Side-chain changes in a minibinder against MoaE

The target is the molybdenum cofactor biosynthesis protein MoaE from Sphingomonadales.

Target sequence: MMPIVARLEPGPLKPDAELAAFLDNLDGEGAVVTFVGVARPTARDGQSVNGLFLDHYPGMTETTLRDIASACAAKHGDLAIRVAHRSGHVVPGEPIVFTAVAATHRGAAFDAASELMDRLKSEAAFWKREDRADGSVWIEPSAEDRAALEKWSDNARDR

Starting minibinder sequence: MLTESQETLLREYRRFAAFFPEITPEDEEEFIRQLREKDEEQLEHFLAQMRRLRAIIERRLAQ

Predicted complex (target, then binder):
Amino acid sequence: MMPIVARLEPGPLKPDAELAAFLDNLDGEGAVVTFVGVARPTARDGQSVNGLFLDHYPGMTETTLRDIASACAAKHGDLAIRVAHRSGHVVPGEPIVFTAVAATHRGAAFDAASELMDRLKSEAAFWKREDRADGSVWIEPSAEDRAALEKWSDNARDR
Amino acid sequence: MLTESQETLLREYRRFAAFFPEITPEDEEEFIRQLREKDEEQLEHFLAQMRRLRAIIERRLAQ
């Protein structure tokens, strides 16, 4: 089992192949949770989306994916985690992120998978552009995305 | 050659890279090349993002 796999993928993701590789390398875990994020054809405001561009920064983006995955794995019990994140141009319907988490019991697997995605949405070093019929819009994490991180603020939150 | 905004962003990139030896000089060269493709609004958004992420990493590494 590779403990943490996190990489950028400039070509199409194959979530079935990612999951198969992850399952083949389990070491006694009893639960696997996987999440696949898919590019939606409609923006939050209801506008049609023609494409998504995931601009990434050399070295930094992939390192940040790995750092997020490693921290999440350690926090939830030194879990095995696999992340493959698309970069570049993505059309609606294509996968943009694959995640998988393995743990002894399902509770830790679900919790880690949920926190992993919340952190990836807000903390990964991507610069996201939606290409719409009326022009392109650069997307920032929403108030809901930022609020989702607050439920993971165990004893690290300063007030 | 680089504008003040681009220089500021490059400094933040370097501060981030100091935490991670897997970030190579070739990665930095490519980042510098890409800086010239960004307008001022883009540079401001990325700078804010990098500062937030660096603060998170610094806090995590201090523990």

All structures and binding effects described here are computed predictions, and none has been measured.

The first variant changes the binder's Q to D at positions 42 and 49, which is expected to leave the complex about as strong as before. D42 keeps the contact with target W127 and adds W138, while D49 trades a hydrogen bond to the target's F126 backbone for one to Y57. Binder H45 stops resting against target E140. Gains and losses may cancel, and the starting design remains the running best.

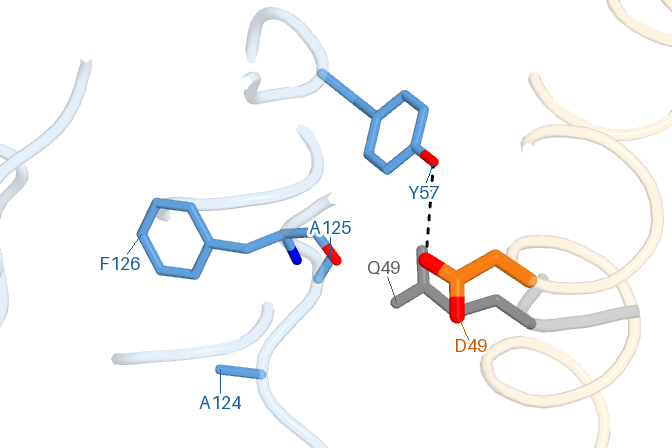
Q to D at position 49, with the old side chain in gray, the new one in orange, and target Y57, A125 and F126 in blue. In every panel, a dashed line is a polar contact in that particular model; a bond that most other predictions lack is treated as absent in the text.

With F to K at position 46, the binder is predicted to rank above the running best. The phenylalanine, on the third helix, simply lies against target Y57. Lysine keeps that contact, reaches W127, forms a salt bridge with D55 and hydrogen-bonds to Y57 through its backbone. Binder H45 also gains a hydrogen bond to target W127. Lysine plausibly suits this site because its hydrocarbon stem can follow aromatic rings while its charged tip meets an acid. The change is carried forward.

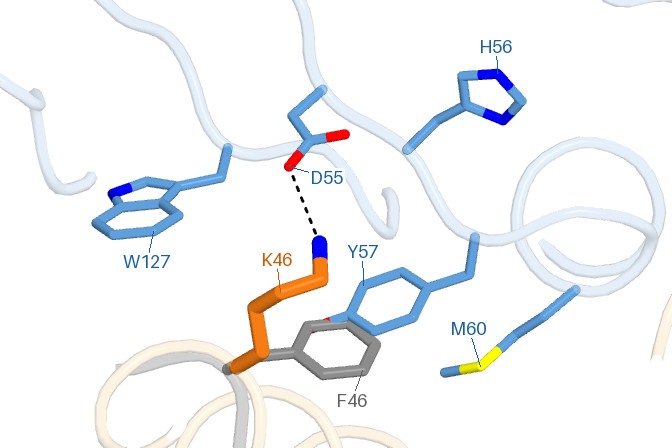
F to K at position 46, beside target D55, Y57 and W127.

It seems from the modelling that F to L at position 31 and L to N at position 53 are together inconsequential for binding. On the second helix, L31 keeps target P58 but loses Y57. On the third, N53 still touches target M60 and A125 and now hydrogen-bonds to the E123 backbone, perhaps making up for its smaller nonpolar surface. The pair is not kept.

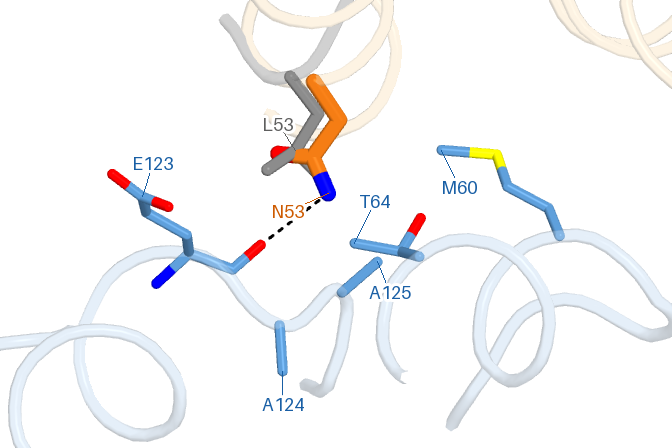
L to N at position 53, beside target M60, E123 and A125.

Changing K to F at position 46 and L to K at position 53 is expected to weaken the complex. Restoring phenylalanine removes the salt bridge to target D55. K53 hydrogen-bonds to the target backbone at S122 and E123, but leaves M60 and A125, the nonpolar partners of the leucine. Either loss could be responsible, and the running best retains K46 and L53.

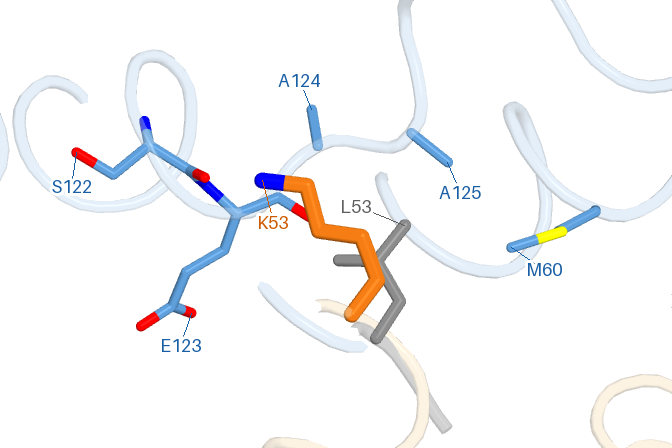
L to K at position 53, with target M60, S122, E123 and A125.

With F to H at position 20, the binder is predicted to rank alongside the running best. Either ring, projecting from a binder loop, rests on target T63. Binder E22 gains a hydrogen bond to that threonine, while binder R60 loses its salt bridge to target D67. The site appears to tolerate a more polar ring, but the variant is not adopted.

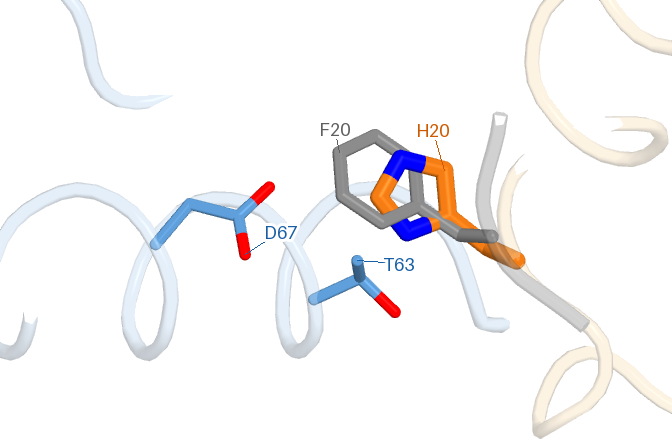
F to H at position 20, near target T63 and D67.

It seems that E to Y at position 30 and H to M at position 45, placed in the running best, are strongly unfavorable to predicted binding. Y30 touches target P58 just as the glutamate does. M45 lies against target W127 and E140 but cannot reproduce the histidine's hydrogen bonds to them. That loss is a plausible cause, although the tyrosine may share the blame. Both changes are dropped.

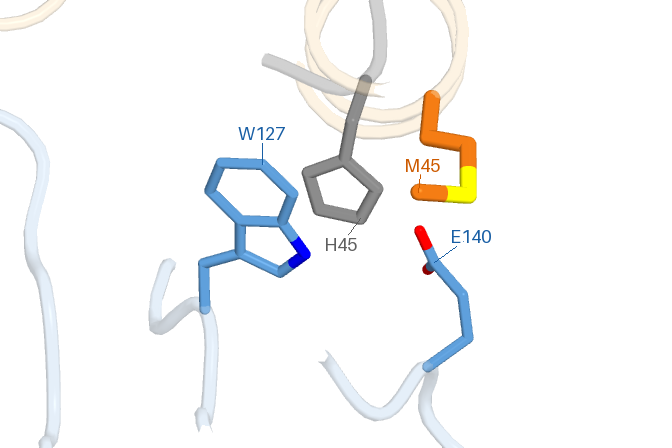
H to M at position 45, with target W127 and E140.

The next variant combines E to F at position 30, K to R at position 38, M to N at position 50 and R to Q at position 60, and is expected to weaken the complex greatly. F30 and R38 preserve the contacts with target P58 and D55, respectively. N50 replaces packing against target Y57 and M60 with a hydrogen bond to Y57, and neutral Q60 gives up salt bridges to target D67 and E123. The binder also shifts on the target, so no single cause can be assigned. The running best stands.

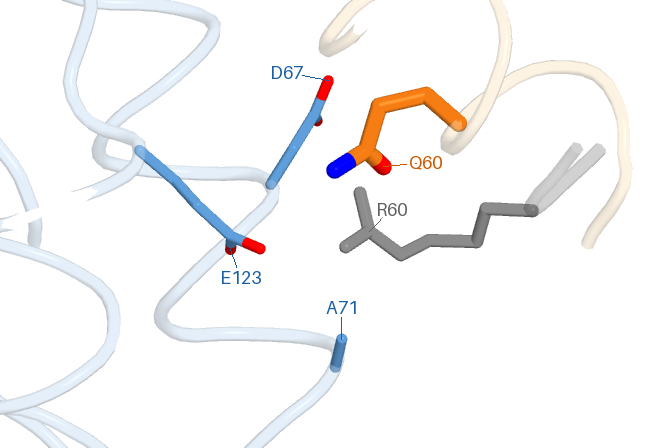
R to Q at position 60, near target D67, A71 and E123.

With Q to R at position 49, the binder is predicted to rank below the running best. Here the glutamine lies against target Y57 and hydrogen-bonds to both Y57 and the F126 backbone. The longer arginine bonds to the target backbone at S122, A124 and F126 and touches P141, but abandons Y57. Binder H45 also loses its bond to target W127. The new backbone bonds apparently do not repay these losses, and Q49 stays.

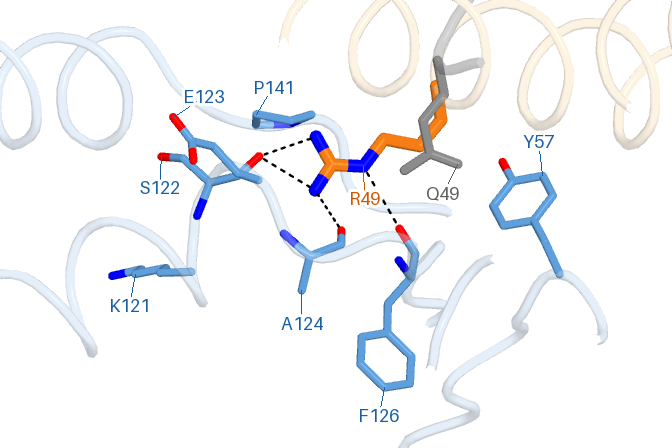
Q to R at position 49, among target Y57, S122, A124, F126 and P141.

It seems from the modelling that F to L at position 31 and L to I at position 53 are together favorable to binding. L31 again gives up target Y57, and I53 meets the same target residues as leucine: M60, E123 and A125. The contacts alone do not explain the gain. The earlier variant with L31 and N53 differs only at position 53, so isoleucine is preferred to asparagine there, perhaps for its nonpolar, branched shape. Both changes enter the running best.

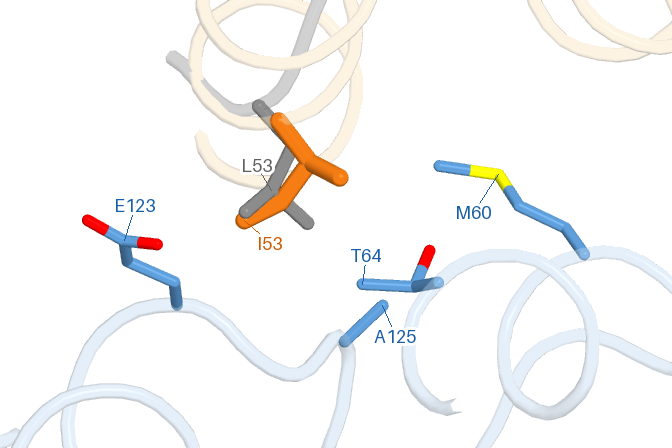
L to I at position 53, with target M60, T64, E123 and A125.

Changing Y to M at position 13 is expected to weaken the complex. From the first helix, the tyrosine hydrogen-bonds to the backbone of target P58 and leans on M60. Methionine, with neither ring nor hydroxyl, only grazes P58. This target loop seems to favor a side chain that supplies packing and a hydrogen bond at once, and Y13 is retained.

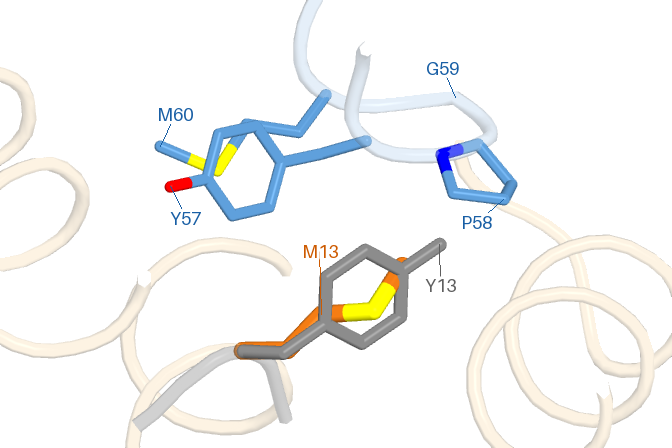
Y to M at position 13, beside target Y57, P58, G59 and M60.

With I to K at position 53, the binder likely falls below the running best in predicted affinity. Lysine keeps target M60, E123 and A125, and adds contact with A124 and a hydrogen bond to the E123 backbone. Lost contacts therefore cannot account for the result. One possibility is the cost of partly burying a charge beside nonpolar side chains. I53 stays.

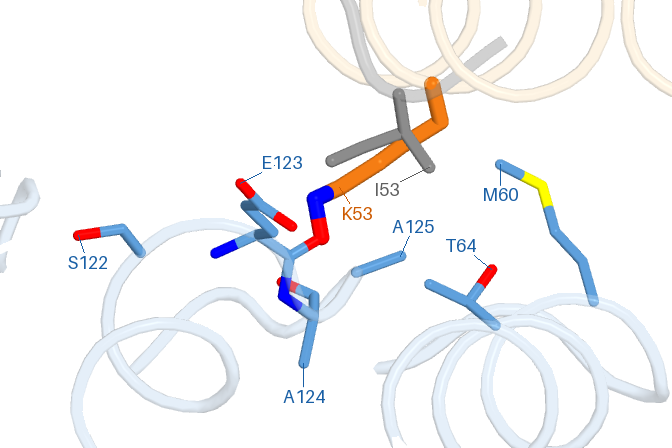
I to K at position 53, among target M60, E123, A124 and A125.

It seems that D to E at position 27 and Q to Y at position 49 are jointly unfavorable to modelled binding. E27 meets target P58 and G59 as the aspartate does. Y49 keeps the bond to the target's F126 backbone and spreads over F126, W127 and P141, but loses Y57, while binder H45 loses its bonds to target W127 and E140. The resemblance to the R49 variant suggests, without proving, that position 49 is the cause. Neither change is kept.

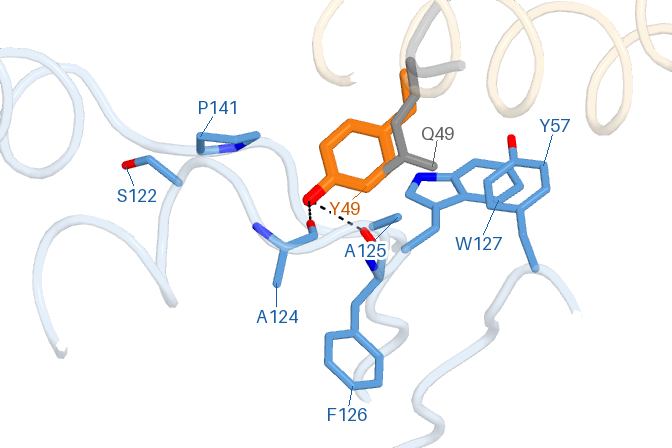
Q to Y at position 49, with target Y57, F126, W127 and P141.

Another variant combines R to A at position 15, F to H at position 20, Q to M at position 34 and E to R at position 37, and is expected to strengthen the complex. Positions 15 and 37 have no lasting contact with the target before or after. H20 still rests on target T63, and M34 offers target P58 a less polar partner than glutamine. Binder E22 gains a hydrogen bond to target T63, and binder K46 one to the backbone of target H56. H20 alone makes little difference in the earlier variant, but the credit cannot be apportioned here. All four changes are carried forward.

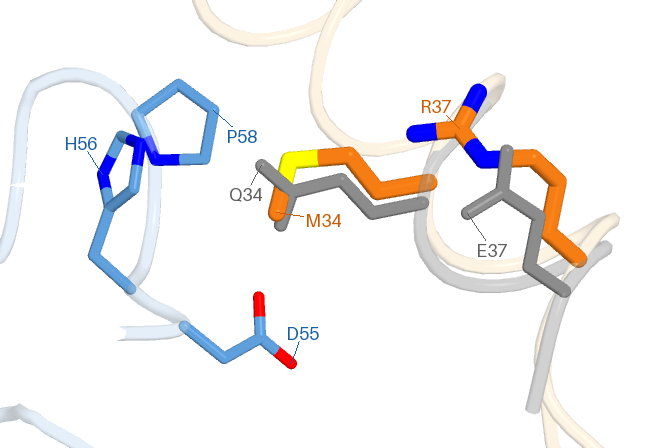
Q to M at position 34 and E to R at position 37, with target D55, H56 and P58.

With I to F at position 53, the binder is predicted to rank far below the running best. Both side chains touch target M60, T64, E123 and A125, and binder R52 even gains a salt bridge to target E140, so the contacts offer no explanation. The rigid ring may be too bulky for a space that accommodates isoleucine, which is retained.

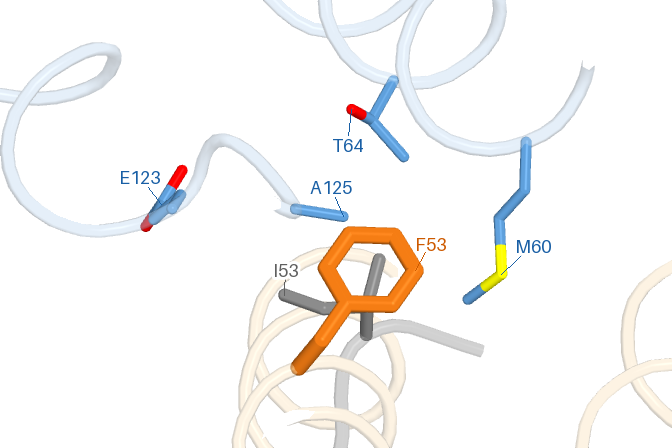
I to F at position 53, among target M60, T64, E123 and A125.

It seems from the modelling that Q to E at position 42 and R to Y at position 52 are together unfavorable to binding. E42 leaves target W127 and only brushes R129. Y52 bonds to the target's S122 backbone and touches A125, whereas the arginine scarcely reaches E140. Meanwhile binder H45 loses its hold on target W127 and its bond to E140. Loosening around W127 may outweigh what the tyrosine adds, and the pair is set aside.

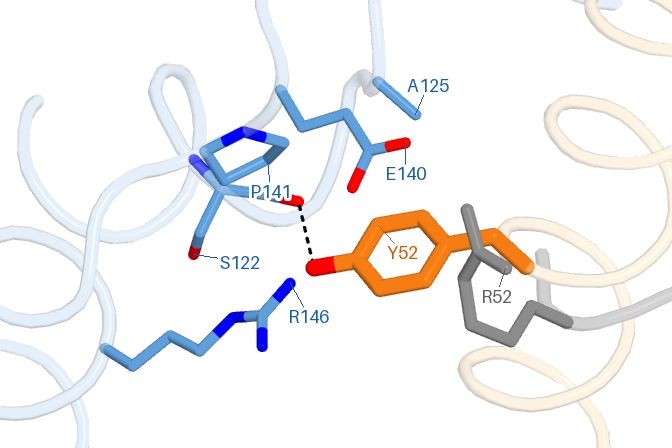
R to Y at position 52, near target S122, A125 and E140.

Changing M to V at position 50 is expected to weaken the complex. Valine still touches target Y57 and M60, but binder K46 loses its bond to the target's H56 backbone, and binder I57 parts from target T64. The short, branched side chain may fill the space less well and alter how the third helix sits. M50 stays.

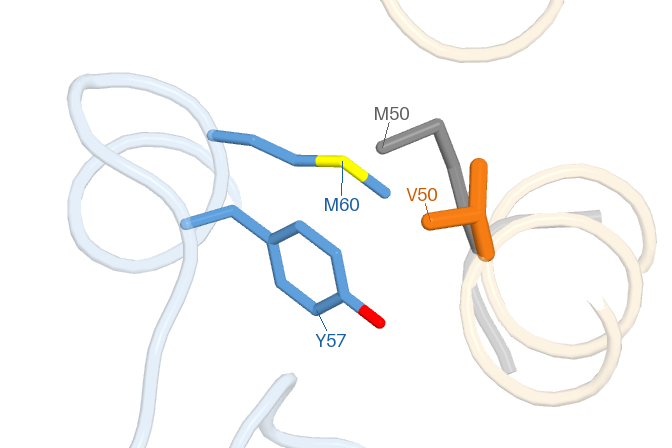
M to V at position 50, beside target Y57 and M60.

With H to K at position 45, the binder is predicted to rank below the running best. Histidine both touches and hydrogen-bonds to target W127 and E140. Lysine merely lies against E140, forming no salt bridge despite the opposite charges, and binder K46 again loses its bond to target H56. The geometry of the histidine ring appears to matter more than a positive charge, and H45 is kept.

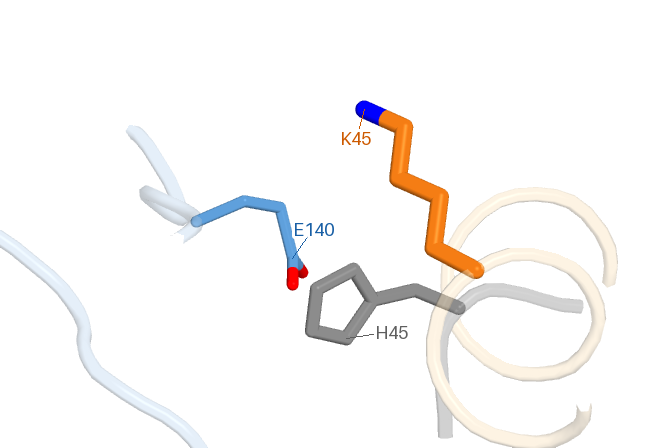
H to K at position 45, near target E140, with the old binder laid onto the new pose.

It seems that H to R at position 20, M to S at position 34, Q to W at position 42 and Q to Y at position 49 are together strongly unfavorable to predicted binding. R20 hardly reaches target T63, and the small S34 loses target P58. W42 adds contact with target W138, but Y49 gives up the glutamine's hydrogen bonds to target Y57 and F126. The links from binder E22 to target T63 and from binder K38 to target D55 also disappear. The losses are too scattered to pin on one change, and none is adopted.

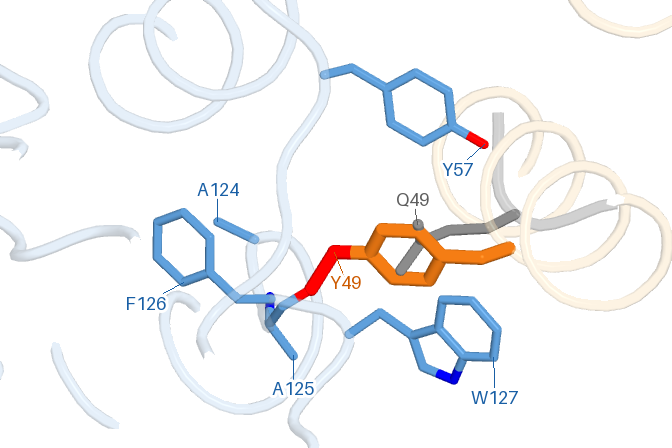
Q to Y at position 49, beside target Y57, A125, F126 and W127.

The best design overall is predicted to bind far better than the start. It carries R to A at position 15, F to H at position 20, F to L at position 31, Q to M at position 34, E to R at position 37, F to K at position 46 and L to I at position 53.

Final sequence: MLTESQETLLREYRAFAAFHPEITPEDEEELIRMLRRKDEEQLEHKLAQMRRIRAIIERRLAQ

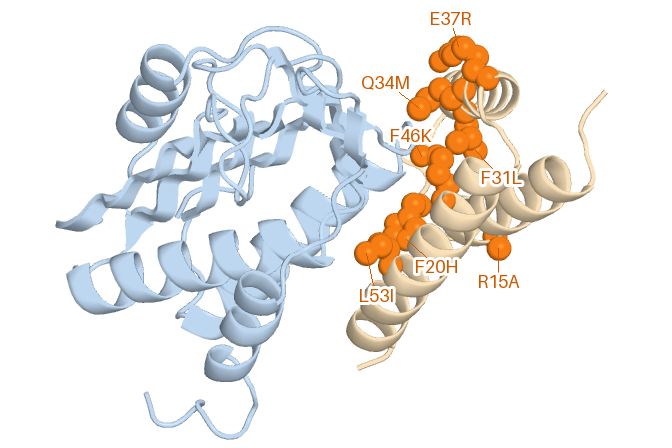
The whole final complex, with the target in pale blue, the binder in pale orange and the side chains that differ from the start as orange spheres.

Against this target, the predictions favor a binder that surrounds the stretch from D55 to M60 with nonpolar surface and well-placed polar groups. Single changes support lysine at binder position 46 to pair with target D55, tyrosine at 13 to bond to the P58 backbone, and methionine at 50 to cover Y57 and M60. They also support histidine at 45, linking target W127 and E140, and glutamine at 49, linking target Y57 and the F126 backbone. Position 53 fares best with a medium-sized aliphatic side chain, here isoleucine. Less certain, because they are never changed alone, are binder L31 and M34 against target P58, and the salt bridges from binder K38 to target D55 and from binder R60 to target D67 and E123.

The predictions disfavor lysine or phenylalanine at binder position 53, long or bulky residues at 49 that leave target Y57, a short valine at 50, and replacements at 13 or 45 that remove their hydrogen bonds. Several variants add contacts and still rank lower, so the fit of each side chain appears to matter more than how much of the target it touches.